The starting design was a 122-residue nanobody set against a DUF4829 domain-containing protein from an unclassified Clostridium.

Target sequence: MKKLISILISIFLLGNVIYYKHNINMCKDMNYAVNRFFTEGIFNKYKLYKIDSKNVYFSNGEISFLKISGISYNSPYREVTYRVLVKKDSKGIWKIERVYEDNAFEK

Starting nanobody: QVQLVESGGGLVQPGGSLRLSCAASGFSGNADLWGWYRQAPGKQRELVARFFDGIVAEYADSVKGRFTISGDNAKNTVYLQMNSLKPEDTAVYYCNAIFYEGGVYSEPYDYWGQGTQVTVSS

Folding the sequences together gives this model.
């Protein structure tokens, strides 16, 4: 019984590691990485119900600068626009480096 | 400790040019986002130009094609080249610098300069 429980826990932990690595590898596609960042996460303050618009201002294959719009998943649930800096790491994985909030500049 | 020092304002005739500078001191790193704002008498402060991470510039429609923002990371300094100046460009120009320390969810810090007067008059 204790050996079986230990084996099952190990399989569960390994399965979670494999799933996590698979999802990171999907972020070799910049569009996937951006969509995932803005639509997933329980404590994501930038979370959107969906991306309504996505405009690429600059891209050189290593760095991209985008303008993202959608309805915020957080109160007050209004249309928001973010400017987003994304960078590709040494393994070719795109990550959100910075999110610029428009309203921070008008206060 | 932290300071933004603006310079380059002055009096110029219509059609003339000025170059504003804003240098940040007291920081261990470079500003991640630069902004130039202006406020004319009796008007609200308005955005003129933004410079994102030294890569992308954005301009207000009223200055597009006439003004150019640029930066020098070695000096932690942003510039605003203002060409073909018009009387309606008369305002106090403010520099804004924003620093993103920490991860993507960390709150940024912003700082403002004291402003420099630009007057376009005959």
């Amino acid at each position: 019984m204790k050996k079986l429980i230990s084996i099952l826990i190990s399989i569960f932990l390994l399965g979670n590691v494999i799933y996590y690595k698979h999802n990171i590898n999907m972020c070799k596609d910049m569009n996937y990485a951006v969509n995932r960042f803005f639509t997933e996460g329980i404590f994501n303050k930038y979370k959107l119900y969906k991306i309504d618009s996505k405009n690429v201002y600059f891209s050189n294959g290593e760095i991209s600068f985008l303008k993202i719009s959608g309805i915020s998943y957080n109160s007050p649930y209004r249309e928001v626009t973010y400017r987003v800096l994304v960078k590709k790491d040494s393994k070719g994985i795109w990550k959100i480096e910075r999110v610029y909030e428009d309203n921070a500049f008008e206060k | 400790q932290v300071q933004l020092v603006e310079s380059g304002g002055g009096l110029v005739q219509p059609g003339g040019s000025l170059r504003l500078s804003c240098a940040a001191s007291g920081f261990s790193g470079n500003a991640d986002l630069w902004g130039w704002y202006r406020q004319a008498p009796g008007k609200q402060r308005e955005l003129v130009a933004r410079f994102f991470d030294g890569i992308v510039a954005e301009y207000a429609d009223s200055v597009k094609g006439r003004f150019t923002i640029s930066g020098d990371n070695a000096k932690n300094t942003v510039y605003l080249q203002m060409n073909s100046l018009k009387p309606e460009d008369t305002a106090v120009y403010y520099c804004n610098a924003i620093f993103y320390e920490g991860g993507v969810y960390s709150e940024p810090y912003d700082y403002w300069g004291q402003g420099t007067q630009v007057t376009v008059s005959s």

Numbering runs sequentially along each chain, not by an antibody scheme. The nanobody's CDR2 lay across the target's strands, around Phe65 and Arg83. CDR1 met the target's Arg98 and Tyr100, while CDR3 reached its Phe37 and the loop from Asn44 to Tyr46.

All structures and changes in binding described here were computed, and none was checked by experiment. Each step was compared with the parent sequence, the best design up to that point.

## Step 1: D53G, D110S

Asp53 in CDR2 touched the target's Leu85 and formed a salt bridge with its Arg98; Asp110 in CDR3 had no lasting contact. With both swaps, the modelled interaction got stronger, and they were kept. Gly53 only grazed the target's Tyr100, and Ser110 its Phe105, but the binder's Gly102 and Gly103 gained backbone hydrogen bonds to the target's Arg98. Better seating of CDR3 may have outweighed the lost salt bridge.

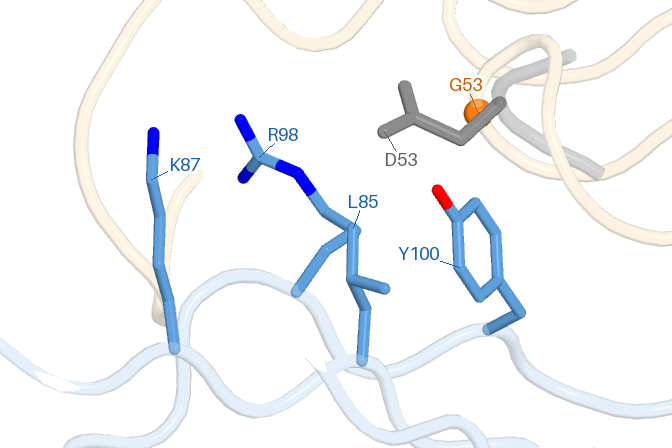
D53G with target Leu85, Lys87, Arg98 and Tyr100; close-ups show old side chains gray, new ones orange and target residues blue. In every panel, a dashed line is a polar contact in that particular model; the text follows the consensus of the predictions, so the two can differ.

## Step 2: V56F, E101R

Val56 in CDR2 rested on the target's Phe58 and Phe65, while Glu101 in CDR3 had no steady partner. The pair was expected to enhance affinity and joined the parent sequence. Phe56 lay against the target's Tyr57 and Phe65, and the binder's Glu58 gained a salt bridge to target Lys67. Arg101 found no partner either, so aromatic packing was the likelier explanation, though it was not tested alone.

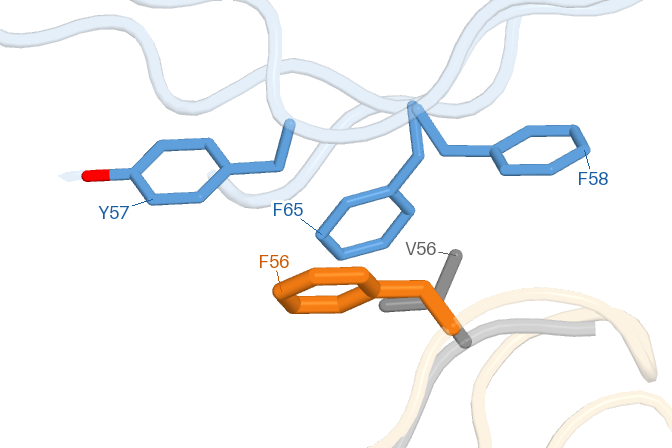
V56F with target Tyr57, Phe58 and Phe65.

## Step 3: I98E, Y100K, S110D

In CDR3, Ile98 touched the target's Ala104 and Phe105, Tyr100 leaned on its Arg98 and Tyr100, and Ser110 hydrogen-bonded to its Lys107 backbone. The modelled interaction strengthened, and all three swaps were carried forward. Glu98 formed salt bridges with the target's Arg98 and Lys107, Lys100 with its Glu97, and the restored Asp110 with its Lys107. Matching the charges on this polar surface probably helped, although no single swap could be credited.

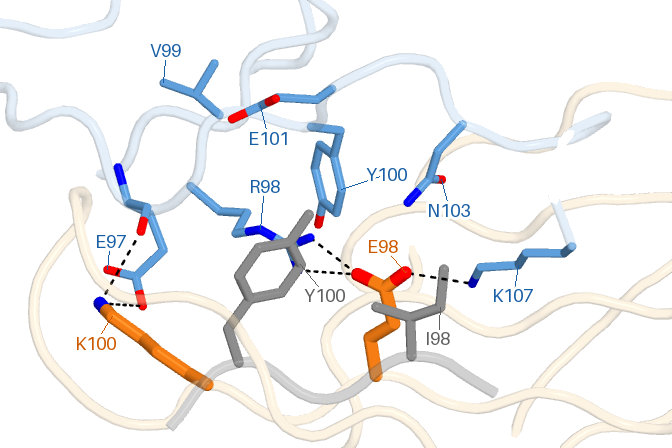
Y100K and I98E with target Glu97, Arg98, Tyr100 and Lys107.

## Step 4: F56L, V104E

Phe56 covered the target's Tyr57 and Phe65, and Val104 in CDR3 nestled against its Phe37, Ile96 and Arg98. These swaps were expected to reduce affinity sharply and were dropped. Leu56 kept only the target's Phe65, and Glu104 only its Phe37. Lost packing and a charge placed in a largely nonpolar site were both plausible costs.

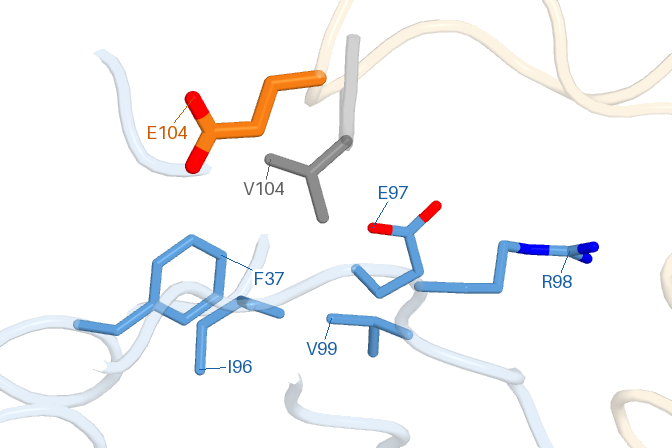
V104E with target Phe37, Ile96 and Arg98.

## Step 5: F52V, G53P, K100R

Phe52 in CDR2 sat among the target's Phe65, Arg83 and Tyr100, the backbone of Gly53 hydrogen-bonded to that tyrosine, and Lys100 paired with target Glu97. The modelled interaction became much weaker, so the parent sequence stayed. Val52 no longer reached the target's Arg83, Pro53 lost the hydrogen bond, and Arg100 left Glu97 to lie beside target Arg98. Reduced packing, lost polar bonds and repulsion may all have contributed.

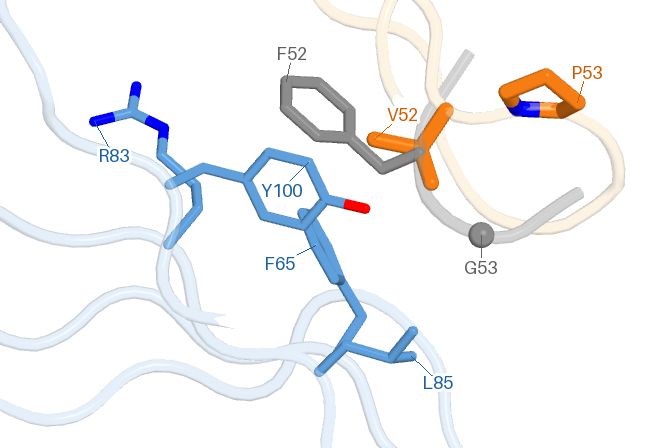
F52V and G53P with target Phe65, Arg83, Leu85 and Tyr100.

## Step 6: L33F, F56N, D110F

Leu33 in CDR1 touched the target's Tyr100, Phe56 its Tyr57 and Phe65, and Asp110 its Lys107. A large reduction in affinity was predicted, and the swaps were discarded. The variant could not be placed reliably, leaving no contacts to explain the result. Giving up both an aromatic contact and a salt bridge was a possible cause.

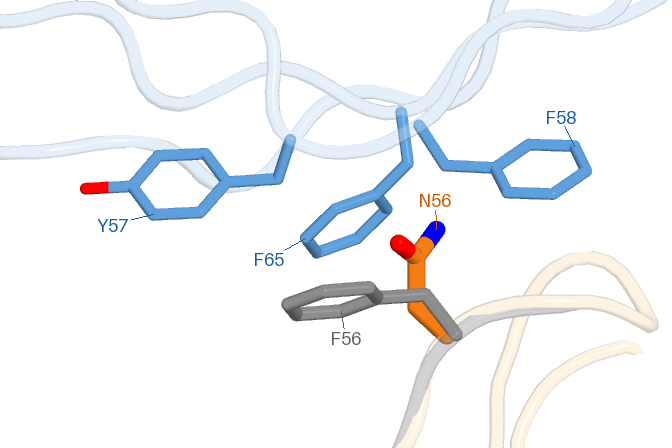
F56N, laid onto the parent's pose, with target Tyr57, Phe58 and Phe65.

## Step 7: R50Y, K100Y, Y105H

Arg50 in CDR2 paired with the target's Asp102 while lying near its like-charged Arg83. Lys100 held target Glu97, and Tyr105 in CDR3 fitted against the target's Phe37 and its Asn44 to Tyr46 loop. The modelled interaction weakened greatly, and nothing was kept. No dependable binding arrangement emerged, so the loss of the charges that paired with those target acids was only a candidate explanation.

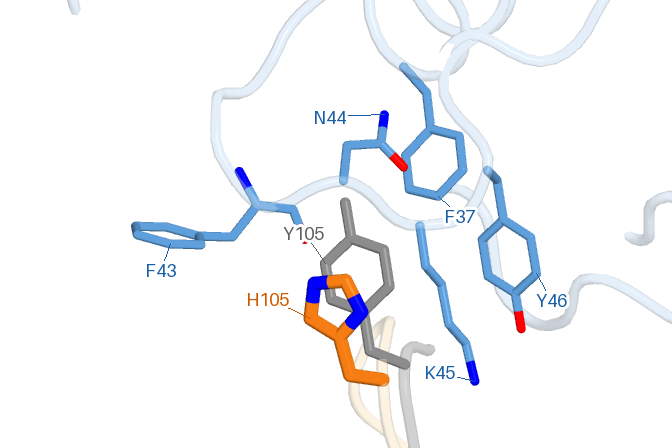
Y105H, laid onto the parent's pose, with target Phe37, Asn44, Lys45 and Tyr46.

## Step 8: R50N, E58P

Arg50 bridged to the target's Asp102, and Glu58 in CDR2 to its Lys67 and Arg83. This pair was expected to reduce affinity greatly and was rejected. The variant's position on the target was uncertain. Neither replacement could form a salt bridge, and proline might also have distorted the binder's strand.

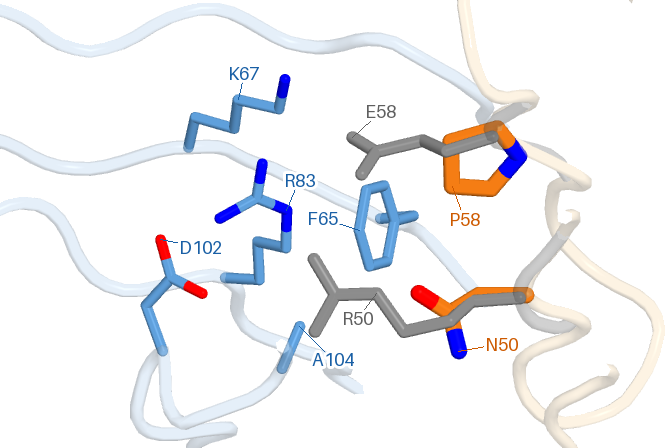
E58P and R50N, laid onto the parent's pose, with target Lys67, Arg83 and Asp102.

## Step 9: I55M, Y105I

Ile55 in CDR2 filled a nonpolar patch of target Phe58, Ile63 and Leu85. Tyr105 touched the target's Phe37 and the nearby loop, hydrogen-bonding to Asn44 there. The modelled interaction got weaker, leaving the parent sequence unchanged. Met55 retained only the target's Ile63, while Ile105 held its Lys45 backbone and Tyr46 but lost Phe37 and Asn44. Both side chains apparently fitted less completely.

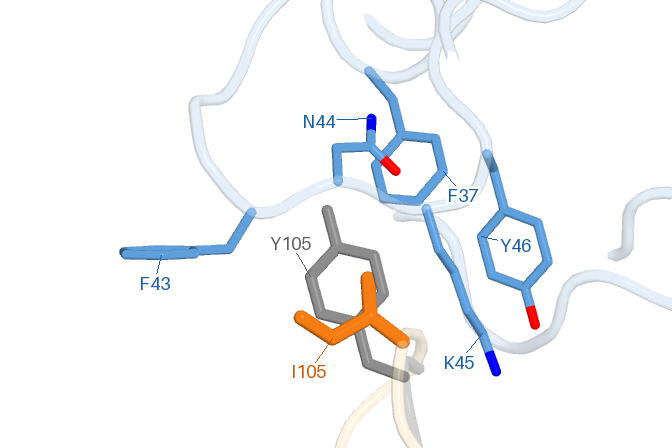
Y105I with target Phe37, Asn44, Lys45 and Tyr46.

## Step 10: F52I, G53M

Phe52 contacted the target's Phe65, Arg83 and Tyr100, and Gly53 bonded to that Tyr100. Predicted affinity fell steeply, and the swaps were set aside. Ile52 kept only the target's Phe65. Met53 reached its Leu85, but the binder's Ile55 lost that contact, and the backbone bonds from binder positions 32 and 53 to target Tyr100 disappeared. The added side chain may have displaced its neighbours.

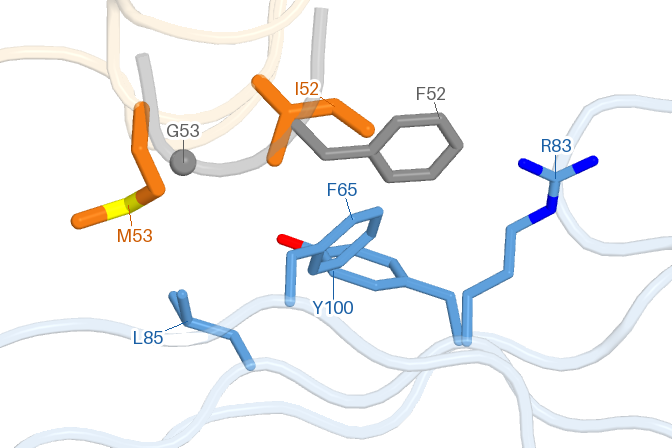
F52I and G53M with target Phe65, Arg83, Leu85 and Tyr100.

## Step 11: L33Y, Y105R, D110G

Leu33 rested on the target's Tyr100, Tyr105 on its Phe37 and adjoining loop, and Asp110 paired with its Lys107. The modelled interaction was far weaker, so none was retained. Tyr33 preserved its contact, while Arg105 kept the hydrogen bonds but lost packing against target Lys45 and Tyr46. Gly110 had no partner, and the binder's Tyr37 and Asn96 also released Lys107, suggesting that this end of the interface had loosened.

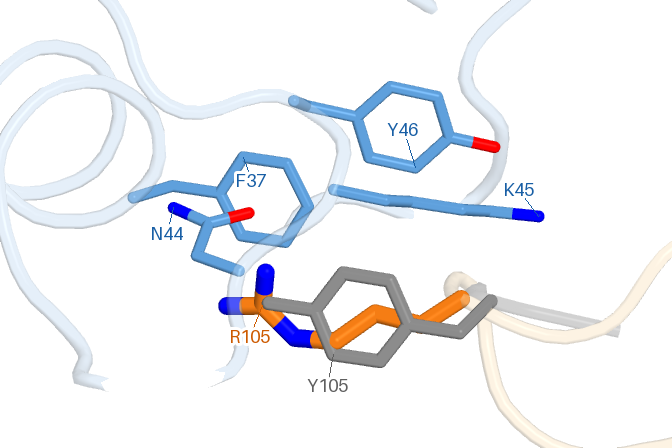
Y105R with target Phe37, Asn44, Lys45 and Tyr46.

## Step 12: I55L, Y105H, P108R

Ile55 touched the target's Phe58, Ile63 and Leu85, Tyr105 its Phe37 and Asn44 to Tyr46 loop, and Pro108 in CDR3 its Arg98. Together the swaps were expected to reduce affinity substantially, and they were abandoned. Leu55 kept only the target's Ile63, and His105 lost the hydrogen bond to its Asn44. Arg108 paired with target Glu101 but sat near target Arg98. The new salt bridge seemingly could not offset the repulsion and poorer fit.

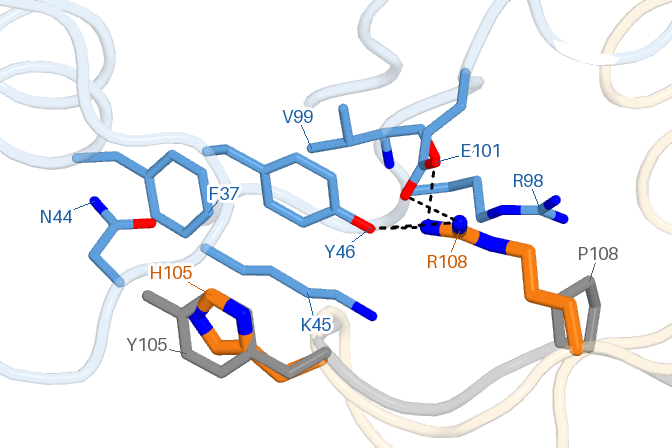
Y105H and P108R with target Phe37, Asn44, Tyr46, Arg98 and Glu101.

## Step 13: F52D, I55L

Phe52 lay against the target's Phe65, Arg83 and Tyr100, and Ile55 against its Phe58, Ile63 and Leu85. The modelled interaction got much weaker, and the parent sequence stood. No trustworthy placement was found. A small, charged aspartate would probably suit this aromatic site poorly, but its effect was not separated from the leucine's.

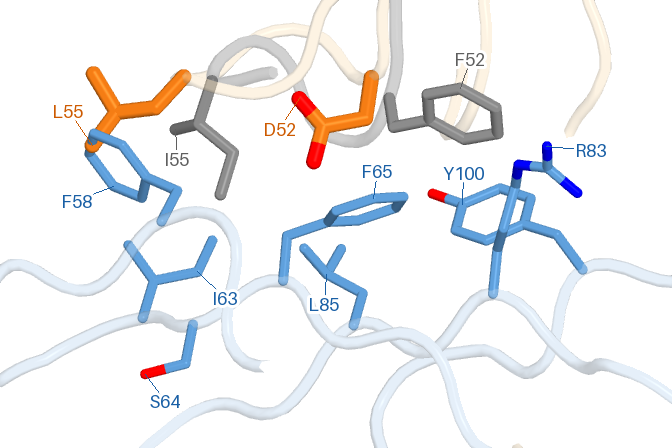
I55L and F52D, laid onto the parent's pose, with target Phe58, Ile63, Phe65, Arg83, Leu85 and Tyr100.

## Step 14: K100R, P108D

Lys100 bound both the side chain and the backbone of target Glu97, while Pro108 leaned on target Arg98. The swaps were expected to reduce affinity and were not adopted. Asp108 gained a salt bridge to that arginine, but Arg100 again settled beside it, away from Glu97. The binder's Glu107 also lost its salt bridge to target Lys45. Keeping a positive charge at position 100 apparently did not preserve lysine's geometry.

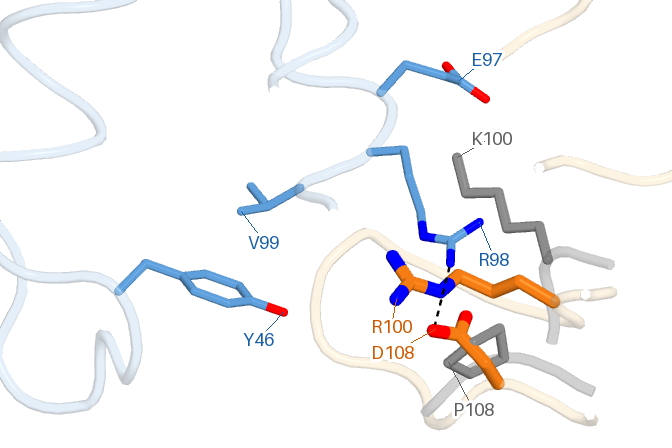
K100R and P108D with target Tyr46, Glu97, Arg98 and Val99.

## Step 15: L33I, F52Y, N96D

Leu33 touched the target's Tyr100, Phe52 its Phe65, Arg83 and Tyr100, and Asn96 in CDR3 hydrogen-bonded to its Lys107. Modelled binding weakened markedly, and the variant was dropped. Ile33 kept its contact, Asp96 made a salt bridge to target Lys107, and Tyr52 traded the target's Arg83 for its Phe105. The binder's Asp32 lost a backbone bond and Ile55 some packing, but these modest changes did not clearly explain so large a decline.

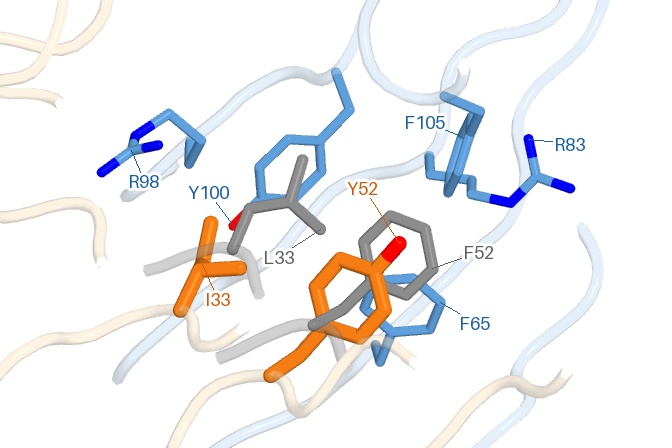
F52Y and L33I with target Phe65, Arg83, Tyr100 and Phe105.

## Step 16: F52W, G53T

Phe52 occupied the site between the target's Phe65, Arg83 and Tyr100, with Gly53 bonded to the tyrosine. Affinity was expected to drop considerably, so neither swap was kept. Trp52 touched the target's Phe105 instead of its Arg83, Thr53 had no stable contact, and the binder's Asp32 lost its backbone bond to target Tyr100. Extra bulk may have pushed the loops out of position.

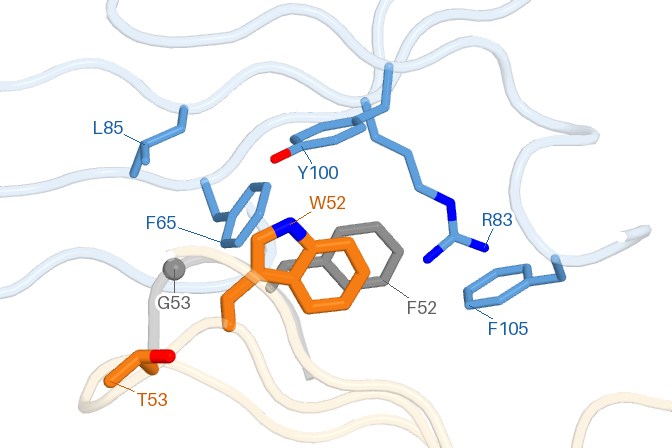
F52W and G53T with target Phe65, Arg83, Tyr100 and Phe105.

## The resulting design

The best design overall came from step 3 and differed from the start by D53G, V56F, I98E, Y100K and E101R. Its modelled interaction was much stronger than the starting one, and its interface was predicted with confidence.

Final nanobody: QVQLVESGGGLVQPGGSLRLSCAASGFSGNADLWGWYRQAPGKQRELVARFFGGIFAEYADSVKGRFTISGDNAKNTVYLQMNSLKPEDTAVYYCNAEFKRGGVYSEPYDYWGQGTQVTVSS

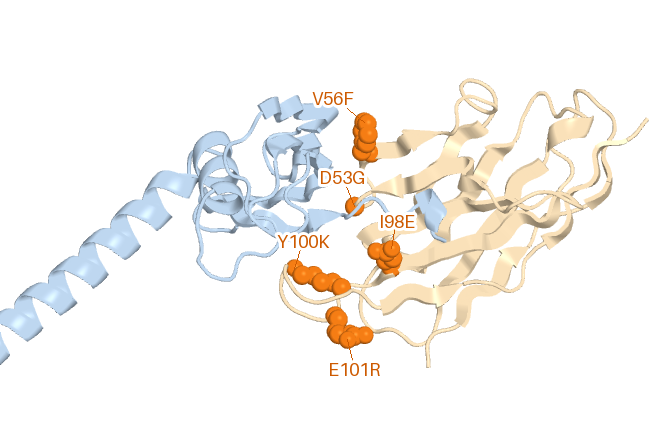
The whole final complex, with the target pale blue, the binder pale orange and side chains that differ from the start as orange spheres.

Because swaps always came in groups, preferences at single positions remained inferences. In CDR2, the predictions favored closely fitted nonpolar side chains: Phe52 among the target's Phe65, Arg83 and Tyr100, Ile55 on its Phe58, Ile63 and Leu85, and Phe56 beside its Tyr57. Glycine was favored at binder position 53, where the backbone made the contact. In CDR3, they favored a nonpolar Val104 and a Tyr105 that both packed and hydrogen-bonded near the target's Phe37 and Asn44.

Around these patches, the predictions favored complementary charges: binder Glu58 facing target Lys67 and Arg83, binder Asp32, Glu98 and Asp110 facing target Arg98 or Lys107, binder Lys100 facing target Glu97, and binder Arg50 facing target Asp102. They argued against resizing Phe52, reshaping Ile55, replacing Tyr105, putting charge into the nonpolar sites, or placing an arginine at binder position 100 or 108, next to the target's Arg98.